Researcher: The target is a toxin from Alphaproteobacteria: MPASNLTAYRLTPAAQCDLEDIWLYTAQTWSMAQADRYTDIIEDTFDRLLFMPEMARERPEFDPPVRIHPSSRHLIIYRVEQDQLIILRVLGAGQDWQTILRAADQ

The starting antibody Fv is: VH: QVQLKESGPGLVAPSQSLSITCTVSGFAVTARSVHWVRQPPGKGLEWLGVIWGDGLTLYNSALMSRLSINRDNSKSQVFLKLNSLQTDDTAIYYCARNRPGHFGSFEYWGQGTLVTVSA VL: DIQMTQSPASLSASVGETVTITCRASENVGLLLAWYQHKQGKSPQLLVYNANNLEEGVPSRFSGSGSGTQFSLKINSLQPEDFGSYYCQHSRNVPLTFGGGTKLEIK

Folding the sequences together gives this model.
Amino acid sequence: MPASNLTAYRLTPAAQCDLEDIWLYTAQTWSMAQADRYTDIIEDTFDRLLFMPEMARERPEFDPPVRIHPSSRHLIIYRVEQDQLIILRVLGAGQDWQTILRAADQ
Amino acid sequence: QVQLKESGPGLVAPSQSLSITCTVSGFAVTARSVHWVRQPPGKGLEWLGVIWGDGLTLYNSALMSRLSINRDNSKSQVFLKLNSLQTDDTAIYYCARNRPGHFGSFEYWGQGTLVTVSA
Amino acid sequence: DIQMTQSPASLSASVGETVTITCRASENVGLLLAWYQHKQGKSPQLLVYNANNLEEGVPSRFSGSGSGTQFSLKINSLQPEDFGSYYCQHSRNVPLTFGGGTKLEIK
Repeated sequence: MPASNLTAYRLTPAAQCDLEDIWLYTAQTWSMAQADRYTDIIEDTFDRLLFMPEMARERPEFDPPVRIHPSSRHLIIYRVEQDQLIILRVLGAGQDWQTILRAADQ
Repeated sequence: QVQLKESGPGLVAPSQSLSITCTVSGFAVTARSVHWVRQPPGKGLEWLGVIWGDGLTLYNSALMSRLSINRDNSKSQVFLKLNSLQTDDTAIYYCARNRPGHFGSFEYWGQGTLVTVSA
Repeated sequence: DIQMTQSPASLSASVGETVTITCRASENVGLLLAWYQHKQGKSPQLLVYNANNLEEGVPSRFSGSGSGTQFSLKINSLQPEDFGSYYCQHSRNVPLTFGGGTKLEIK
């Protein structure tokens, strides 16, 4: 497997809010234990992307281009900039994520 | 609290297969990756492979023809299987979990289980 | 595979001394380097991750440094509980590999 020089990932303020919203919704709908478990799933995916950031192709239809990788019921929107993996958003797969991402381009 | 514990057969004959169980608590095996590491007597540590929460596996290429990692999610167990055992497969076998955000930095380890491969 | 070469292979020192263990990688691993303490009969214990970040609960007399191909673990004011073996390990690619170890003995 091709190696990564990336040492850490960073969440944008928007991605941080996305994760907090996911946790709260999951906790209110099911339980705090389920919210913690679901957050662990997403974070395990972050770890794999950090190790293998080029698993997902770049999507040039967005400017700047982003990469998109699924994690359970969500999509992780990310970029590699210099020596960092940057988590831009964590959006529900059923959301209109294309429109959301195009709005951020402007 | 995160805990991992290995259990294995102790003594196994050459050419047979080794199966070791890692039982975890404090996290779900479907939510965090689990690694396997071994240490032959008097030698250093050797990484064997990993299974991620979604079930993807990667193996040490030196062993990948003989090695598999599987799990039983309902029992919170990860299994290491090593086929065609040789005497130099004698080692203490560990399962381990990463520090989150730092793949390959093993924050939690099991106590280890000694497996001896001998006629 | 990336080879990790530790030196020295063994080391004797007195309580209160400062010791330094080095680790050389055969290829650039960036900062993707961890240090472990391994006492006989126990599991390895993570000391340092990402070359210079101290794991929670590890005494501040331990410190890691280096990047790329050369790394060091420094133990200031050595204590009796610090004897044991020390290993470096990279996580740049598969396979993850460990150094050969350094056995630290207290005089």

Modeller: All structures and binding effects discussed here are computed, not measured.

Researcher: Numbering each chain sequentially, with H: and L: for heavy and light and no prefix for the target, what about S to G at position H:33 with D to E at position H:54?

Modeller: The H:S33 backbone hydrogen-bonds to D44, and H:D54 forms a salt bridge with R48. The variant ranks far worse than the start, with no reliable pose. Glycine may loosen the loop, or the longer acid may misplace its charge.

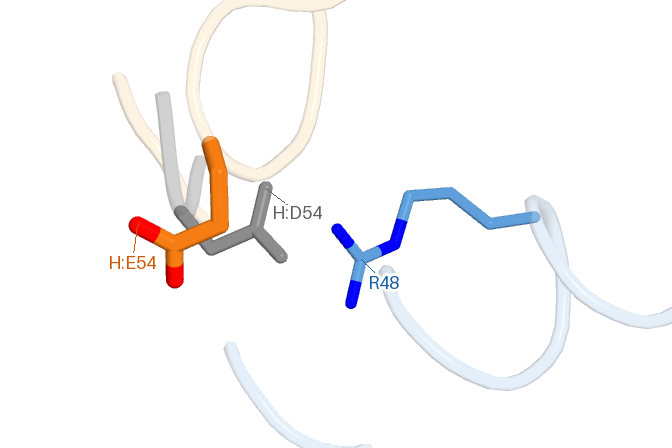
D to E at position H:54 beside R48, with the old side chain gray, the new one orange and the target blue. Throughout, dashed lines are the polar contacts of just the one model drawn; the description keeps to bonds found in a majority of the models.

Researcher: And L to F at position L:32 with S to K at position L:91?

Modeller: L:L32 rests against N5 and T7, while L:S91 grazes F51. This is a predicted loss, and the binding mode is uncertain. A charged lysine near hydrophobic F51 could be costly, as could the rigid new ring.

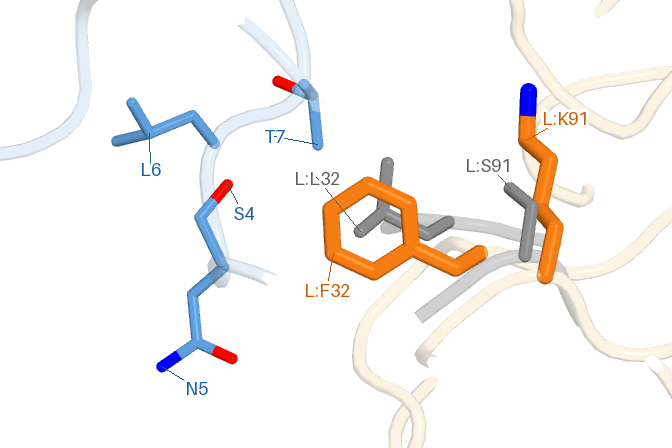
L to F at position L:32 and S to K at position L:91, with S4 through T7.

Researcher: What about F to D at position H:103 and L to E at position L:31?

Modeller: H:F103 packs against F51, and L:L31 against T7. The pair is predicted to weaken binding greatly. No dependable pose emerges, but acids are probably poor substitutes for nonpolar packing, especially against an aromatic ring.

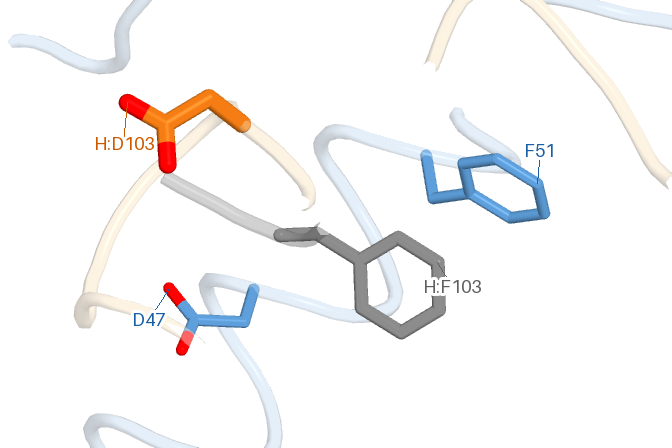
F to D at position H:103, laid onto the earlier pose beside D47 and F51.

Researcher: How do A to M at position H:31 and R to N at position H:32 fare?

Modeller: H:A31 touches D40 and I41, and H:R32 forms salt bridges with D40 and E43. The variant ranks far worse and cannot be placed confidently. Removing a positive charge from this acidic helical face is a plausible cause.

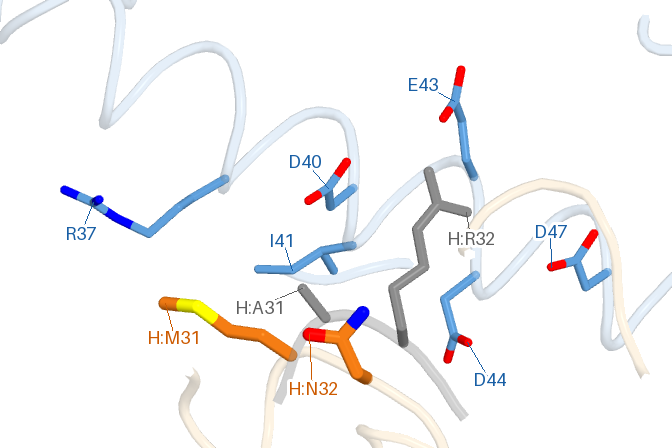
A to M at position H:31 and R to N at position H:32, near D40, I41 and E43.

Researcher: What about L to R at position L:32 with S to F at position L:91?

Modeller: The leucine lies against N5 and T7, and the serine just reaches F51. This is a large predicted gain, making it the incumbent, the design that later swaps build on. L:R32 hydrogen-bonds to the backbones of S4, L6, L50 and F51, whereas L:F91 only brushes F51. Elsewhere, D47 gains a hydrogen bond from H:N98 and packing from H:F103, while L:L31 loses its packing on T7. Arginine's reach and multiple donors probably help by bridging the target's N-terminal loop and helix, though neither swap is tested alone.

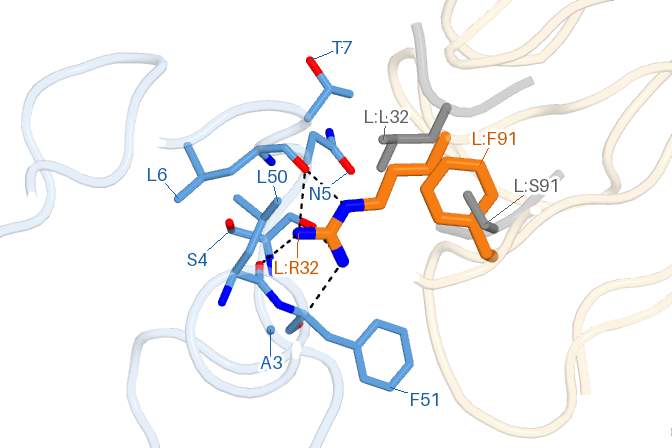
L to R at position L:32 and S to F at position L:91, with S4, L6, L50 and F51.

Researcher: And P to F at position H:100 with R to E at position L:92?

Modeller: Both old residues make only light contact, H:P100 with Y9, E43 and D47, and L:R92 with S4, N5 and F51. The variant ranks far worse. H:F100 meets E43, and L:E92 touches A3 and bonds to the S4 backbone, while H:A31 loses I41. These contacts hardly explain the drop; losing proline's rigidity or reversing the charge may matter.

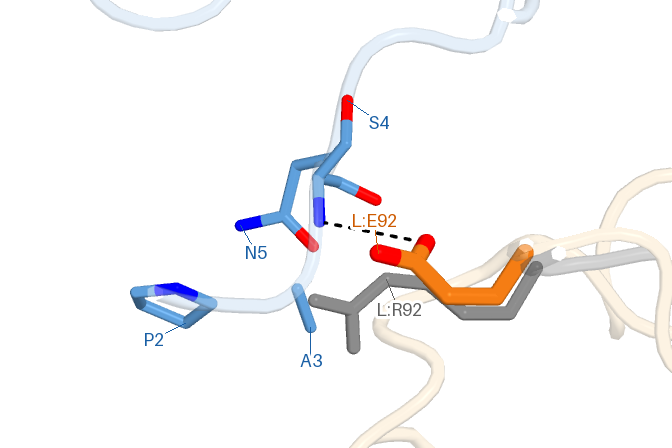
R to E at position L:92, beside A3, S4 and N5.

Researcher: What comes of V to H at position H:29 and A to M at position H:31?

Modeller: H:V29 has no stable contact, and H:A31 sits against D40 and I41. The variant ranks better and becomes the incumbent. H:H29 hydrogen-bonds to D40, as do the backbones of H:T30 and H:M31, and methionine extends the packing to R37. H:R32 gains packing on D44, while H:A28 leaves R37 and H:W52 leaves D47. A closer fit around D40 may be responsible. Since methionine is tolerated here, its earlier pairing probably suffers from losing H:R32.

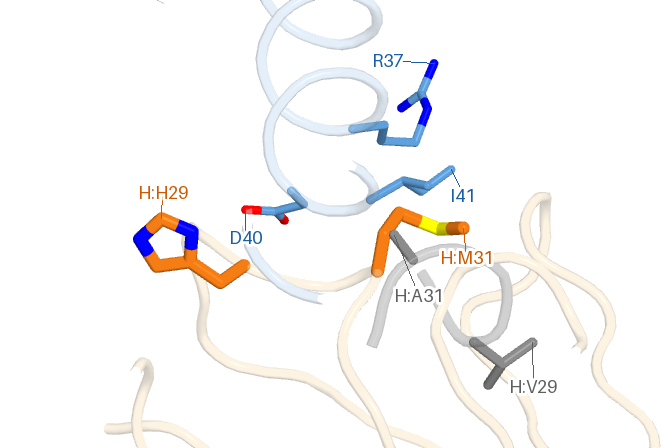
V to H at position H:29 and A to M at position H:31, with R37, D40 and I41.

Researcher: How about L to R at position H:58 with P to Y at position H:100?

Modeller: H:L58 packs against M52, and H:P100 now has no lasting contact. The ranking is about level, so the incumbent stays. H:Y100 hydrogen-bonds to E43, and H:R58 lets go of M52 as H:W52 picks it up, so the changes may offset each other. Proline itself seems dispensable.

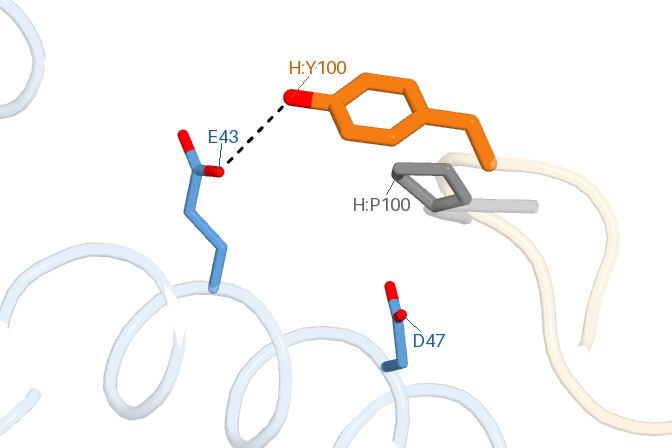
P to Y at position H:100, near E43 and D47.

Researcher: And H to I at position H:29 with L to P at position H:58?

Modeller: The histidine bonds to D40, and the leucine touches M52. A large predicted loss follows, without a trustworthy pose. Isoleucine's side chain cannot hydrogen-bond, and proline may distort the backbone beside other contacting residues.

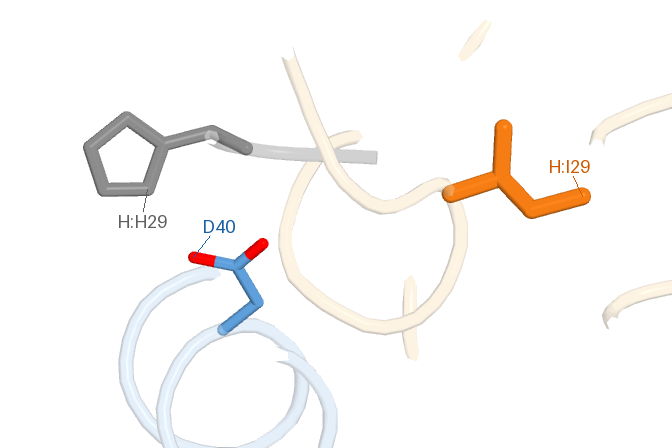
H to I at position H:29, laid onto the earlier pose beside D40.

Researcher: What about S to N at position H:33 and D to R at position H:54?

Modeller: H:S33 bonds to D44 through its backbone, and H:D54 pairs with R48. This ranks far worse, with its placement unresolved. Arginine might repel R48, or asparagine might crowd D44. Both variants at these positions suggest a need for the original geometry.

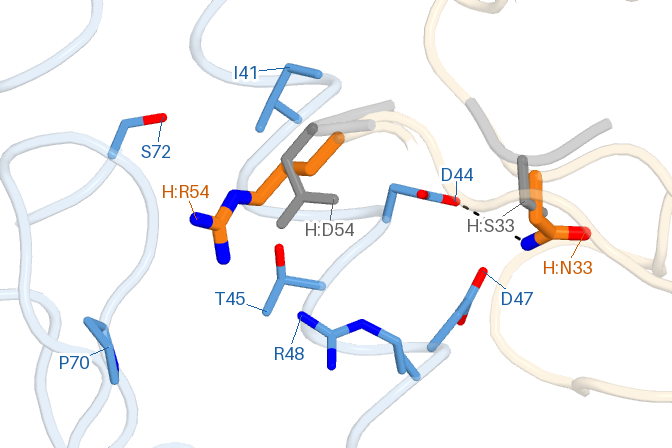
S to N at position H:33 and D to R at position H:54, with D44, D47 and R48.

Researcher: How do R to L at position H:99 and R to W at position L:32 compare?

Modeller: H:R99 has no steady partner, while L:R32 bonds to the backbones of A3, S4, L6, L50 and F51. The swaps are predicted to weaken binding sharply. L:W32 packs against N5 and L6 and keeps the L6 bond, H:L99 grazes D47, and H:M31 loses its bond to D40. Breaking the bridge to the helix is a likely cost.

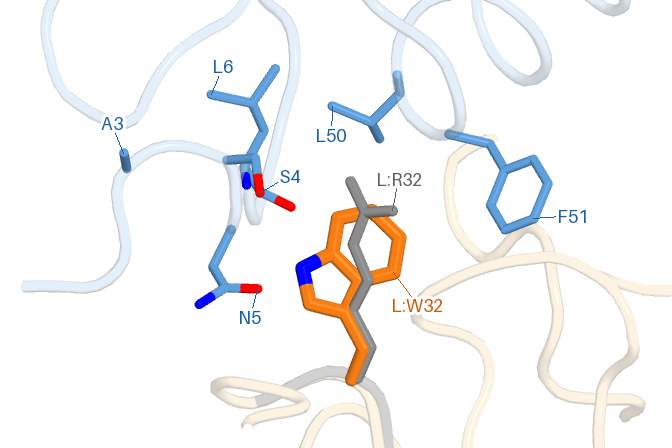
R to W at position L:32, among N5, L6, L50 and F51.

Researcher: What about G to Y at position H:101 with L to Y at position L:31?

Modeller: H:G101 skims Y9, D47 and L50, and L:L31 skims T7. The variant ranks worse. H:Y101 packs against Y9, and L:Y31 lightly touches N5 and T7, which leaves the decline unexplained.

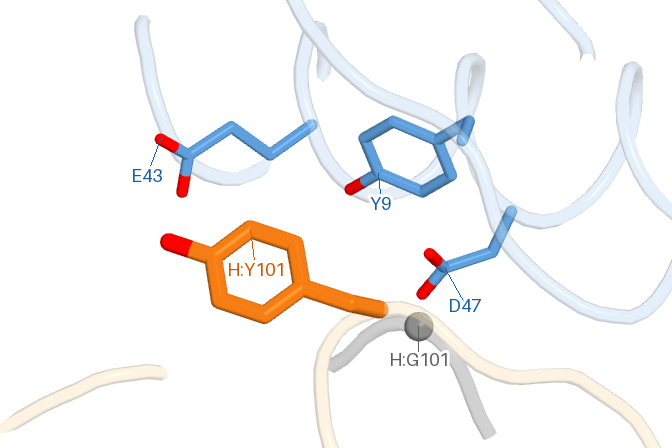
G to Y at position H:101, with Y9, E43 and D47.

Researcher: And G to R at position H:53 with L to K at position H:58?

Modeller: The H:G53 backbone bonds to D44, and H:L58 rests on M52. The predicted loss is large, and no convincing pose appears. Position H:58 tolerates arginine in another pairing, so suspicion falls on H:53, where a large side chain may block close approach to the helix.

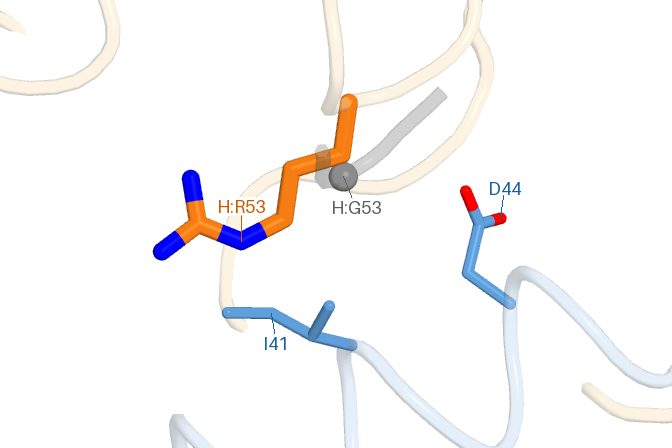
G to R at position H:53, beside I41 and D44.

Researcher: What happens with R to K at position H:32 and L to E at position L:96?

Modeller: H:R32 pairs with D40 and E43, bonds to the D40 backbone and packs on D44; L:L96 has no consistent contact. The variant ranks worse. H:K32 keeps D44 but pairs with D47 instead, and L:E96 lies against F51. L:L31 gains a backbone bond with S4, while H:M31 loses its own with D40. Positive charge alone may not replace arginine's geometry, and an acid beside F51 may also hurt.

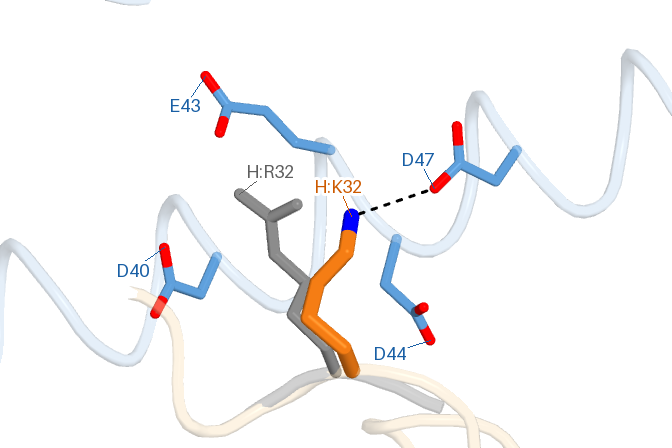
R to K at position H:32, with D40, E43, D44 and D47.

Researcher: How about F to Y at position H:103 and R to G at position L:32?

Modeller: H:F103 contacts F51, and L:R32 links the target's loop and helix. This is a large predicted loss. H:Y103 packs on F51 and D47, but L:G32 holds nothing, and the H:M31 bond to D40 disappears. The missing arginine is the likelier cause, consistent with the tryptophan variant.

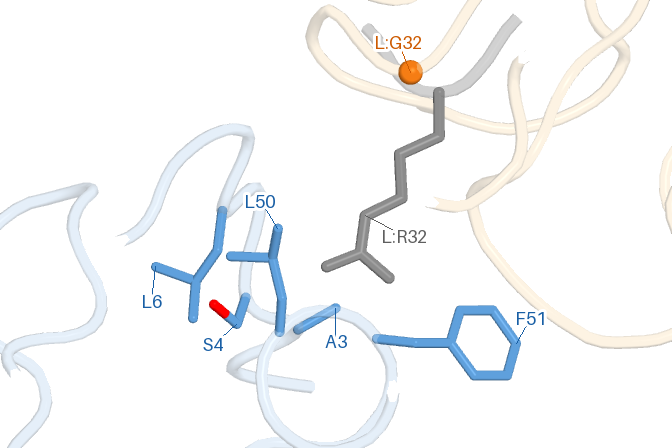
R to G at position L:32, with S4, L6, L50 and F51.

Researcher: And W to I at position H:52 with L to Y at position L:31?

Modeller: H:W52 lies across D44 and R48, while L:L31 brushes T7. The variant ranks far worse, with no reliable pose. Isoleucine may fail to cover the surface under the broad ring, although L:Y31 appears in another losing variant too.

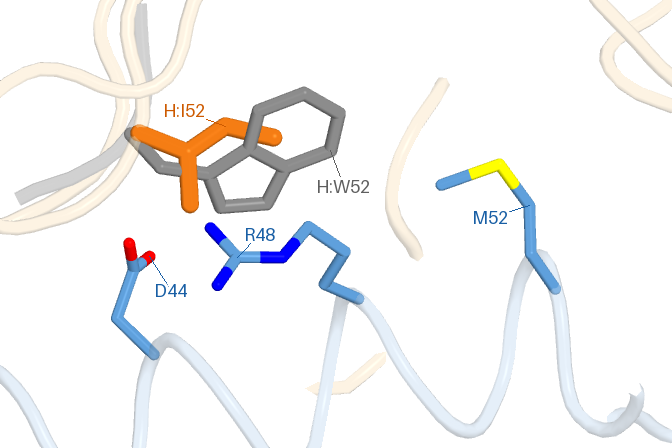
W to I at position H:52, laid onto the earlier pose with D44, R48 and M52.

Researcher: What about T to I at position H:30 and M to G at position H:31?

Modeller: Both backbones bond to D40, and methionine also packs against R37, D40 and I41. Predicted binding is essentially unchanged, and the incumbent stays. The backbone bonds persist, H:I30 takes over R37, and H:S33 gains a bond to D44 as H:H29 loses its bond to D40. Backbone placement may matter more here than side-chain identity.

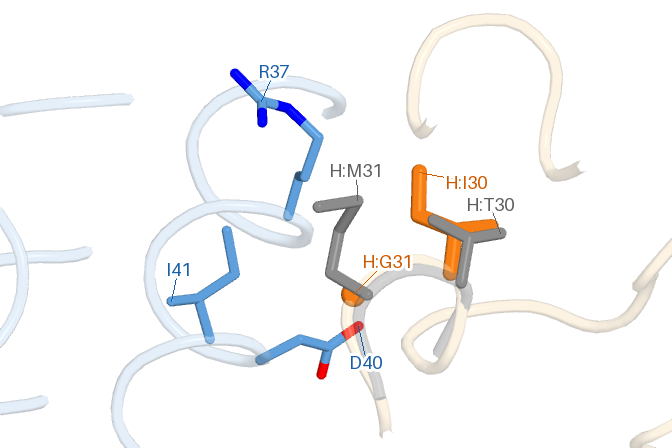
T to I at position H:30 and M to G at position H:31, with R37, D40 and I41.

Researcher: How do G to R at position H:101 and L to G at position L:31 fare?

Modeller: H:G101 has only glancing contact with Y9, D47 and L50, as L:L31 does with T7. The pair is predicted to strengthen binding and joins the incumbent. H:R101 packs against Y9 and hydrogen-bonds to its backbone, while L:G31 still grazes T7. That bond, which tyrosine does not make, may explain the difference, though shrinking L:31 could contribute.

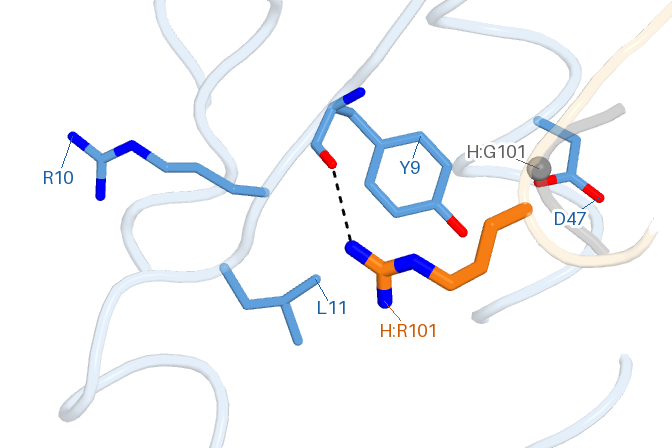
G to R at position H:101, beside Y9, R10, L11 and D47.

Researcher: Which design is best overall?

Modeller: This incumbent, which carries H:H29, H:M31, H:R101, L:G31, L:R32 and L:F91. It ranks far better than the start, with a confidently predicted interface. Its sequence is: VH: QVQLKESGPGLVAPSQSLSITCTVSGFAHTMRSVHWVRQPPGKGLEWLGVIWGDGLTLYNSALMSRLSINRDNSKSQVFLKLNSLQTDDTAIYYCARNRPRHFGSFEYWGQGTLVTVSA VL: DIQMTQSPASLSASVGETVTITCRASENVGGRLAWYQHKQGKSPQLLVYNANNLEEGVPSRFSGSGSGTQFSLKINSLQPEDFGSYYCQHFRNVPLTFGGGTKLEIK

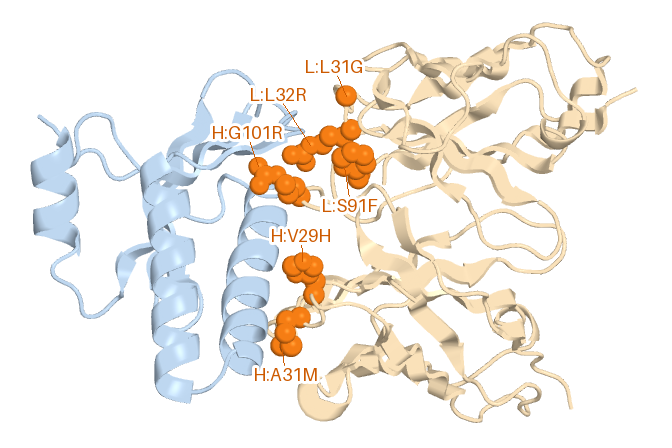
The final complex, with the target pale blue, the binder pale orange and side chains that differ from the start as orange spheres.

Researcher: What does this target want from a binder?

Modeller: The predictions favor well-placed arginines: H:32 against acidic D40 and E43, L:32 bridging the backbone of the N-terminal loop and helix, and H:101 reaching the Y9 backbone. They also favor keeping small H:S33 and H:G53 beside D44, H:D54 and broad H:W52 against R48, and an aromatic ring at H:103 on F51. Positions H:30 and H:31 seem more permissive, provided their backbones reach D40.

Because the swaps come in pairs, these individual preferences are inferences. On that basis, the predictions argue against replacing either chain's R32, crowding H:53, putting tyrosine at L:31 or placing acids against F51. Extra contact does not reliably improve the ranking, so the safer additions preserve the existing salt bridges and backbone hydrogen bonds.